Substitutions in a nanobody directed at an alphaproteobacterial HPt domain

A phenylalanine, set on a helix among alanines and other aliphatic residues, marked the site studied here on an HPt domain-containing protein from Alphaproteobacteria. The binder was a nanobody, and residues were numbered sequentially along each chain, not by an antibody scheme. All structures and binding outcomes were computed, and none was measured.

Target sequence: MADPMLAFMSEPLVDSKRIAALQGVMKPDALHRTIDAFRTAIDDRAAEIEAAMATGQHTDAVRLSHSIKGVSVNFGASRLGAISSRMEALLNDGDIDTAATLVEGLVEISEQTAAALKQVQDELGSG

Starting nanobody: QVQLQESGGGLVQPGGSLRLSCAASGTEYGLLLMGWYRQAPGKERELVASILGDLSTKYAESVEGRFTISRDNVKNTLYLQMNSLKPEDTAMYYCRDEPTDSWGQGTQVTVSS

Here is the predicted structure of the unmutated complex.
């Protein structure tokens, strides 16, 4: 009935206030390296969640979703954090079918988040 | 401000093992992305392994399968378990907190018969 992805679209891909806070306490090179690590990690972990869901390895999917949620807060990746939190909750509740409907969206939001953070890095480097 | 102190280095024979520790103290912004670097005589400092929260780890190709990075968030301690050590692993090993660009003083690892 309702599109389950609509709840996530109200969250930004990257919260600019959180990024500004990081810029206030991190040197530019440190911020670049840290964002690089996060961008690579979410691409890899989203692919692993997709594979885990396809093969019934739901414990792995829970662990990965929890980790993405936890680290996303640090970068203001609110949309990725929200869908990862929902994935974790559904899997912990045993609602595998509903969790499976989120996998494609999680992969897409991960890619969009990585791209949005790359744009932030490019704007920092252009300074 | 993050303060880092490495320990656990020493002299070991080829094939041996060592476990490095990095005790961290300080800021709420630190300890998200941490790494182990090493610098051999005459060479540039290079990344050995890094860890991002509980989300991911990365390893230099030369140590993959032999070294394991881990962390204990309760003790705020970063570890590097080094197995199957080779003479080419001889270097000063440094702990780094990437967000604060903080380094420890280093701990020497020497792999020699």
């Amino acid at each position: 009935m309702a599109d389950p992805m609509l709840a996530f679209m109200s969250e930004p891909l990257v919260d600019s206030k959180r990024i500004a806070a990081l810029q206030g306490v991190m040197k530019p090179d440190a911020l670049h390296r840290t964002i690089d690590a996060f961008r690579t990690a979410i691409d890899d972990r989203a692919a692993e969640i997709e594979a885990a869901m396809a093969t019934g390895q739901h414990t792995d999917a829970v662990r990965l979703s929890h980790s993405i949620k936890g680290v996303s807060v640090n970068f203001g990746a609110s949309r990725l954090g929200a869908i990862s939190s929902r994935m974790e909750a559904l899997l912990n509740d045993g609602d595998i079918d509903t969790a499976a409907t989120l996998v494609e969206g999680l992969v897409e939001i991960s890619e969009q988040t990585a791209a949005a953070l790359k744009q932030v890095q490019d704007e920092l480097g252009s300074g | 401000q993050v303060q880092l102190q490495e320990s656990g280095g020493g002299l070991v024979q080829p094939g041996g093992s060592l476990r490095l520790s990095c005790a961290a103290s300080g800021t709420e912004y630190g300890l998200l992305l941490m790494g182990w670097y090493r610098q051999a005589p005459g060479k540039e400092r290079e990344l050995v392994a890094s860890i991002l929260g509980d989300l991911s780890t990365k390893y230099a190709e030369s140590v993959e399968g032999r070294f394991t990075i881990s962390r204990d968030n309760v003790k705020n301690t970063l570890y590097l378990q080094m197995n199957s050590l080779k003479p080419e692993d001889t270097a000063m090993y440094y702990c780094r907190d990437e967000p604060t660009d903080s380094w420890g003083q280093g701990t020497q690892v020497t792999v020699s018969s």

In the starting model, the nanobody's CDR2 placed L52 and L55 against target F38 and its neighbours, while D54 hydrogen-bonded to target S67. CDR1 added packing contacts, and CDR3 reached target M26, K27 and R33. Each step modified the current lead, the best design up to that point. Substitutions always refer to the nanobody.

The first step, Y29→E/L55→Y, gave a variant with greatly decreased predicted affinity. Y29 had rested on target V25, and L55 had lain among target F38, A41, R45, S67, I68 and V71. The variant had no reliable bound structure, so either the new charge or the larger ring could have been responsible.

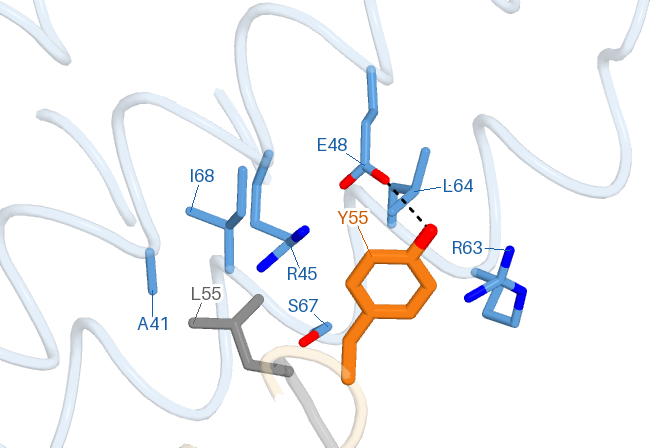
L55→Y near target A41, R45, S67 and I68, with the old side chain gray, the new one orange and target residues blue. Each close-up shows one of several predicted models, with close polar atoms joined by dashes; only those that persist from model to model count as bonds in the text.

Under L33→Y/E98→W, modelled binding was much worse. L33 had packed against target T34 and A37, and E98 had formed a salt bridge with target R33. Tryptophan could not preserve that charge pair, but without a dependable model the two substitutions could not be separated.

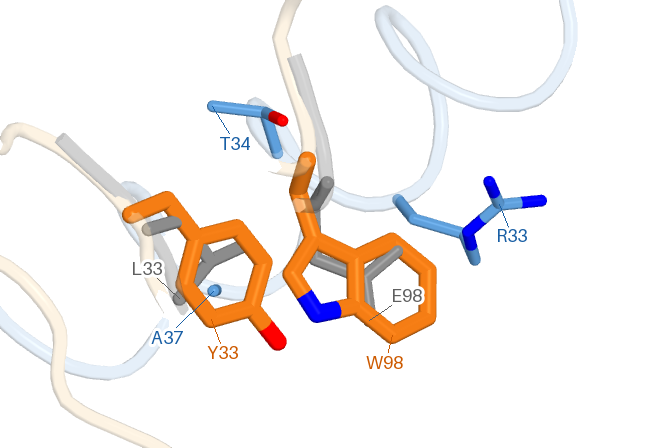
L33→Y/E98→W beside target R33, T34 and A37.

Relative to the current lead, T100→S was predicted to favor complex formation, and it was carried forward. Neither side chain at this CDR3 position made lasting contact with the target. Nanobody Y29 gained packing against target L22, suggesting an indirect effect.

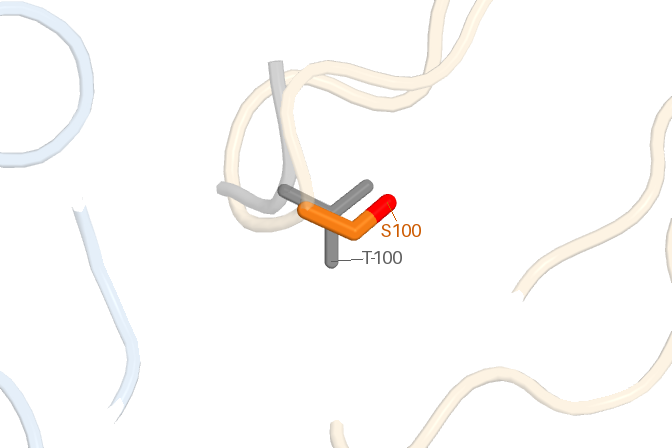
T100→S, with no target residue near enough to be drawn.

The Y29→W/L55→K variant was expected to lose much of its affinity. Y29 had been touching target L22 and V25, and the variant could not be placed with confidence. Lysine would have brought a positive charge into the largely nonpolar pocket of L55, beside target R45, although the bulkier tryptophan may also have contributed.

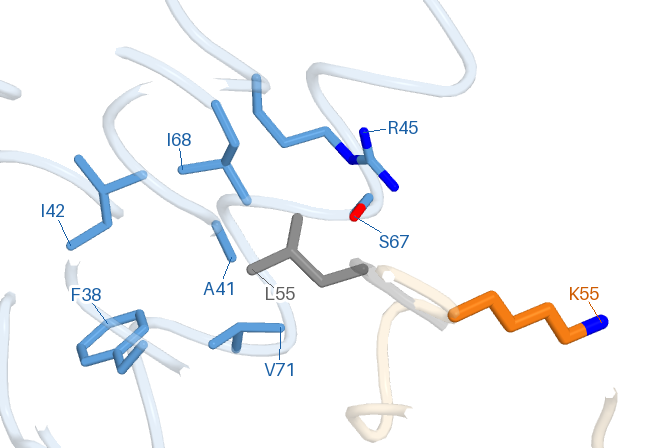
L55→K among target F38, A41, R45, I68 and V71.

With L32→A/S56→E, computed affinity fell sharply, and no convincing complex emerged. Alanine removed most of a side chain that had lain against target N74 and F75. Glutamate added a charge where S56 had only grazed target A41 and R45.

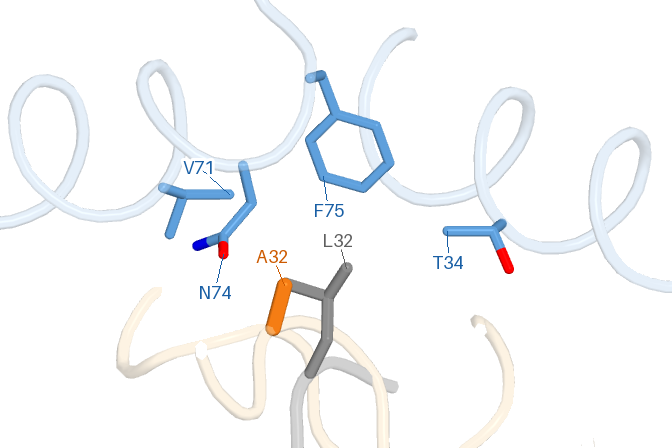
L32→A near target V71, N74 and F75.

Under R96→D/P99→W, predicted binding was far worse. R96 had stood near the like-charged target R33, so aspartate might have relieved a repulsion, while tryptophan replaced a compact proline resting on target M26. The bound arrangement became uncertain, and any benefit of the charge reversal remained unknown.

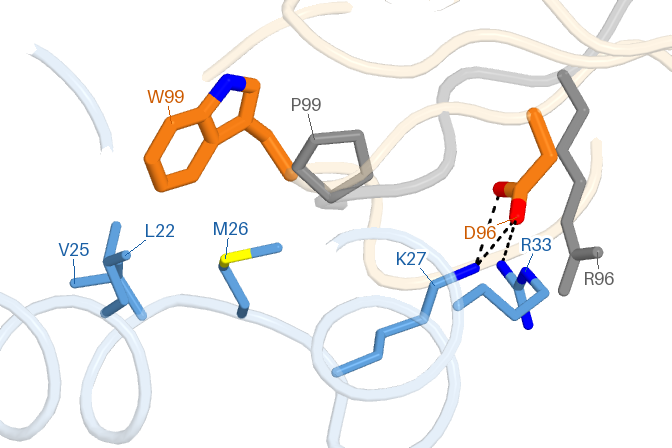
R96→D/P99→W near target M26, K27 and R33.

The next step, L55→I/S56→T, was predicted to disfavor complex formation. Isoleucine kept most of the leucine's contacts, including the backbone hydrogen bond to target R45, but no longer reached target F38. T56 stayed peripheral. Nanobody Y29 also lost target L22, and D54 lost its hydrogen bond to target S67. Branching nearer the backbone, at either position, may have shifted the loop.

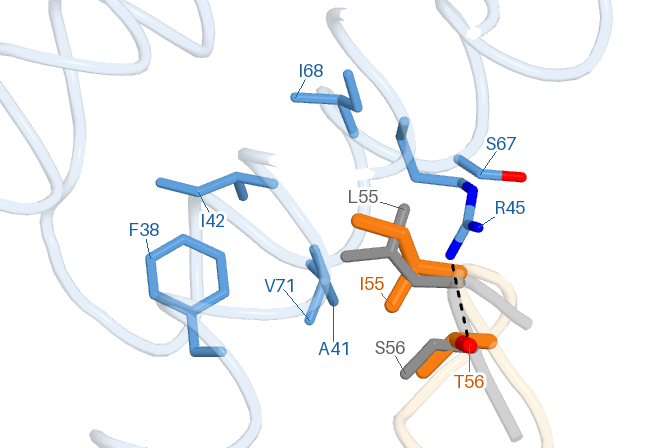
L55→I/S56→T beside target F38, A41, R45 and S67.

The L32→Q variant was expected to bind far more weakly and yielded no trustworthy complex. This single substitution put a polar amide where leucine had met target N74 and F75. Like the earlier alanine variant, it was consistent with a need for nonpolar bulk at this CDR1 position.

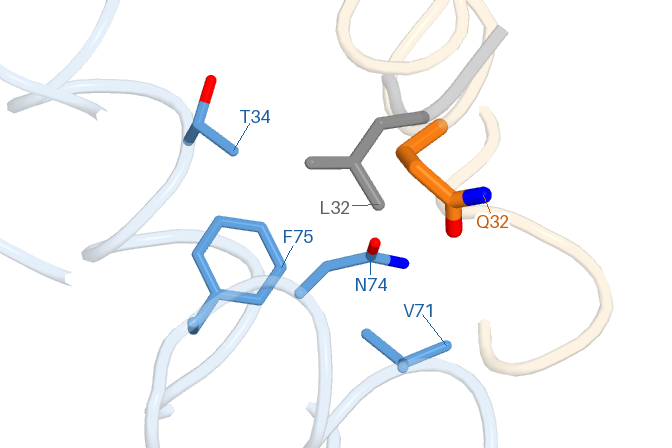
L32→Q near target V71, N74 and F75.

Variant L33→Y/S56→A showed greatly increased predicted affinity and became the current lead. Tyrosine packed against target T34 and A37 as leucine had, perhaps covering these small residues more fully, and A56 remained at the rim. Nanobody Y29 gained target M26, and E98 gained a backbone hydrogen bond to target R33. Neither substitution could take sole credit, but the tolerance of tyrosine here cast suspicion on E98→W in the earlier pairing.

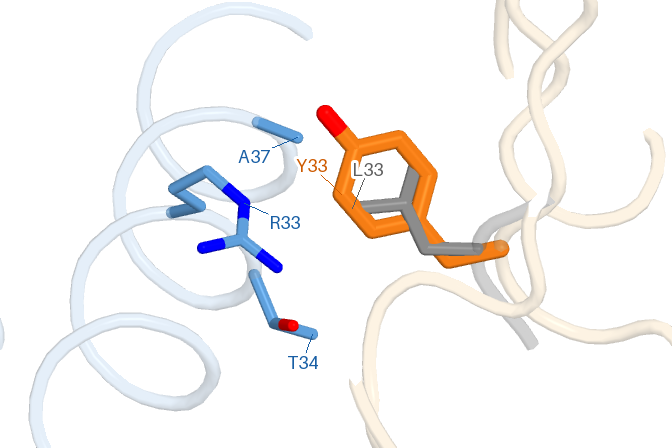
L33→Y beside target R33, T34 and A37.

Under E28→I/P99→V, modelled binding was better, and both substitutions were retained. E28 had scarcely reached target V25, whereas isoleucine packed against it, a natural pairing of aliphatic groups. Valine maintained the proline's contact with target M26. The gain came even though nanobody Y29 lost target V25 and M26, and E98 lost its backbone hydrogen bond.

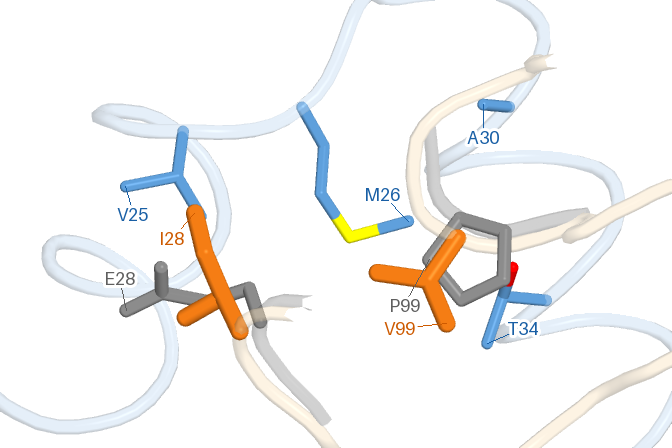
E28→I/P99→V near target V25 and M26.

Relative to this lead, L52→N was predicted to disfavor complex formation strongly, leaving no credible bound structure. Leucine had covered target A37, F38 and V71. Asparagine is similar in size, so the likely problem was a polar group facing side chains that offered no hydrogen-bonding partner.

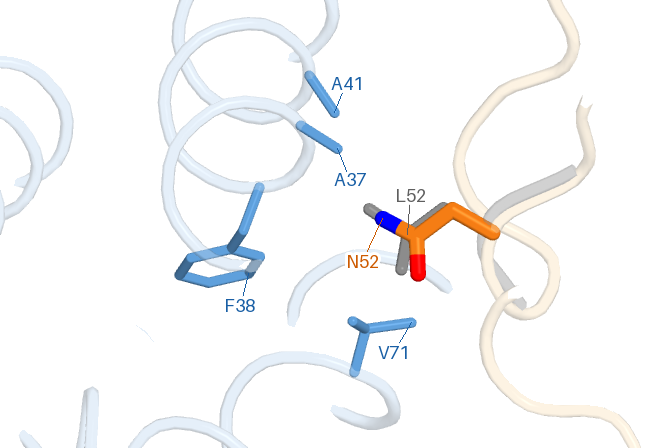
L52→N, laid onto the earlier design's pose, beside target A37, F38 and V71.

The Y33→W variant was expected to suffer a large loss of affinity. Tryptophan still lay against target T34 and A37 and additionally reached target R33, so the contacts did not explain the loss. The broader ring may have fitted less comfortably.

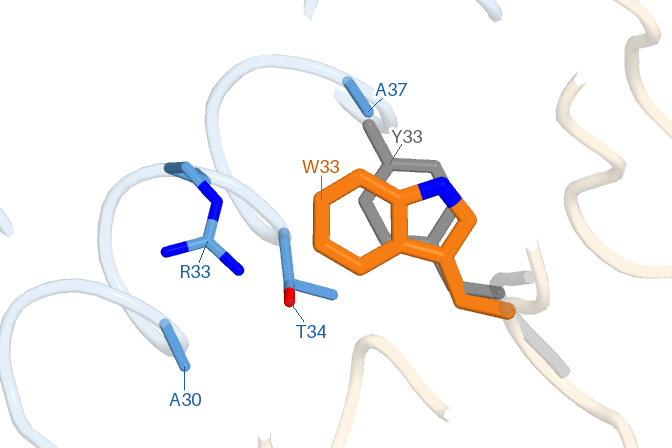
Y33→W beside target R33, T34 and A37.

For L55→G, computed affinity decreased steeply, and the nanobody had no well-defined placement. Glycine would have vacated the pocket bordered by target F38, I68 and V71 and loosened CDR2. Because this substitution was made alone, it tied the loss directly to position 55.

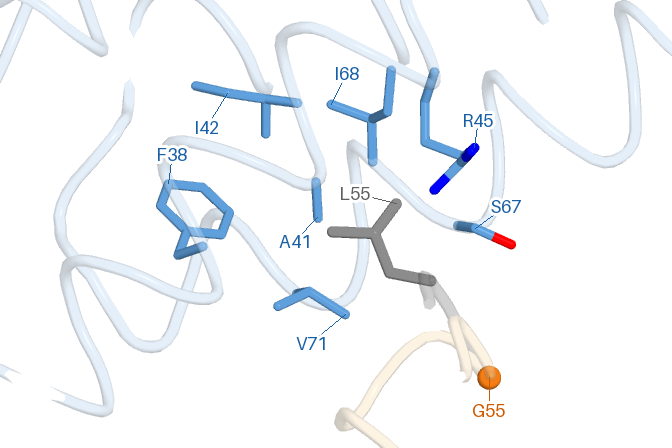
L55→G, laid onto the earlier design's pose, among target F38, A41, I68 and V71.

Under Y33→R/L55→Y, predicted binding was much worse, again without a reliable complex. Arginine replaced the ring on target T34 and A37 with a positive charge near target R33. Tyrosine may also have been too large for the leucine's pocket.

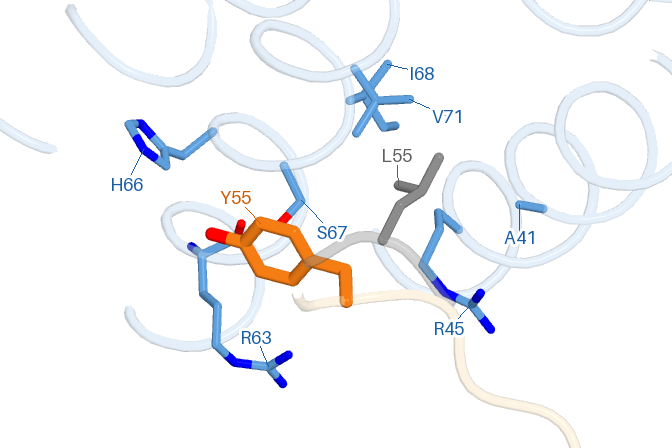
L55→Y, laid onto the earlier design's pose, near target A41, R45, S67 and V71.

Compared with the current lead, A56→L/D101→E was predicted to hinder complex formation severely. L56 packed against target A41, which alanine had only brushed. D101, originally paired with target K27, by now formed a salt bridge with target R33, and glutamate kept it while adding contact with target A30. These added contacts did not account for the decline, although longer side chains may have crowded the interface.

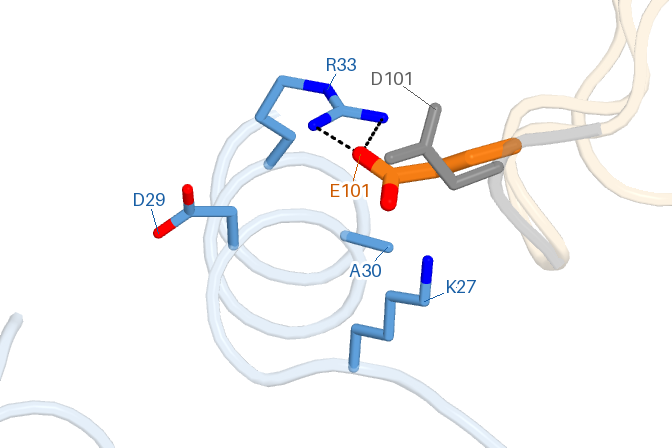
D101→E near target K27, A30 and R33.

The Y29→M/L55→N variant was expected to lose affinity heavily, and its position on the target was unresolved. Methionine replaced the ring touching target L22, while asparagine introduced polarity beside target F38 and V71. The latter resembled L52→N, but its effect was not isolated.

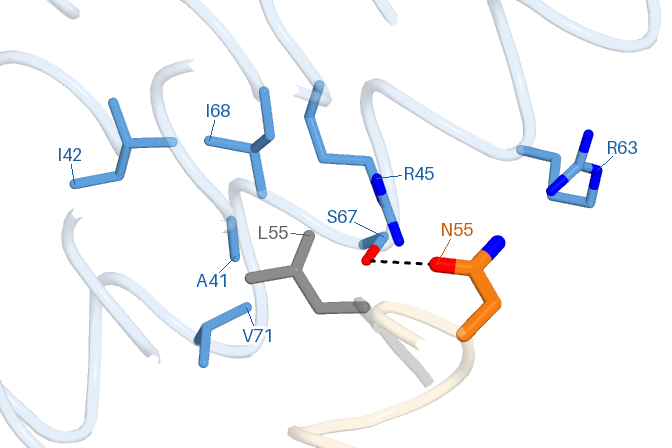
L55→N near target A41, R45, I68 and V71.

With Y33→Q, predicted affinity was greatly reduced. Glutamine stayed against target T34 and formed a hydrogen bond to it, but lost target A37. The polar contact apparently could not replace the ring's coverage. Together with the tryptophan result, this suggested that both shape and nonpolar surface mattered.

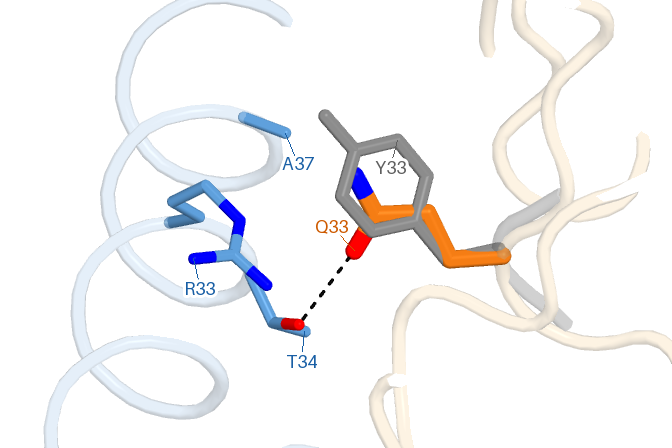
Y33→Q beside target R33, T34 and A37.

The best design overall carried E28→I/L33→Y/S56→A/P99→V/T100→S. It was predicted to bind far better than the starting nanobody, and its interface was modelled with confidence.

Final nanobody: QVQLQESGGGLVQPGGSLRLSCAASGTIYGLLYMGWYRQAPGKERELVASILGDLATKYAESVEGRFTISRDNVKNTLYLQMNSLKPEDTAMYYCRDEVSDSWGQGTQVTVSS

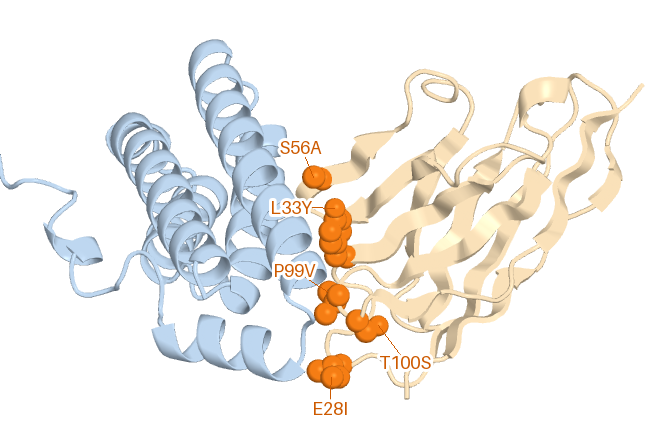
The final complex, with the target pale blue, the nanobody pale orange and side chains that differ from the start as orange spheres.

The predictions favored a binder that covered the patch around target F38 and V71 with leucines at positions 52 and 55, flanked by D54 hydrogen-bonded to target S67. Every variant that replaced either leucine fared worse, although most changes at 55 had a companion substitution. In CDR1, they favored leucine at 32 against target N74, and tyrosine at 33, rather than tryptophan or glutamine, over target T34 and A37. At the edge, the best design met target V25, L22 and M26 with I28, Y29 and V99, paired acidic E98 and D101 with target R33, and kept small residues at 56 and 100, though of these only position 100 was varied alone. The predictions argued against placing polar or charged groups on the nonpolar patch, emptying its pocket, or enlarging side chains merely to add contacts.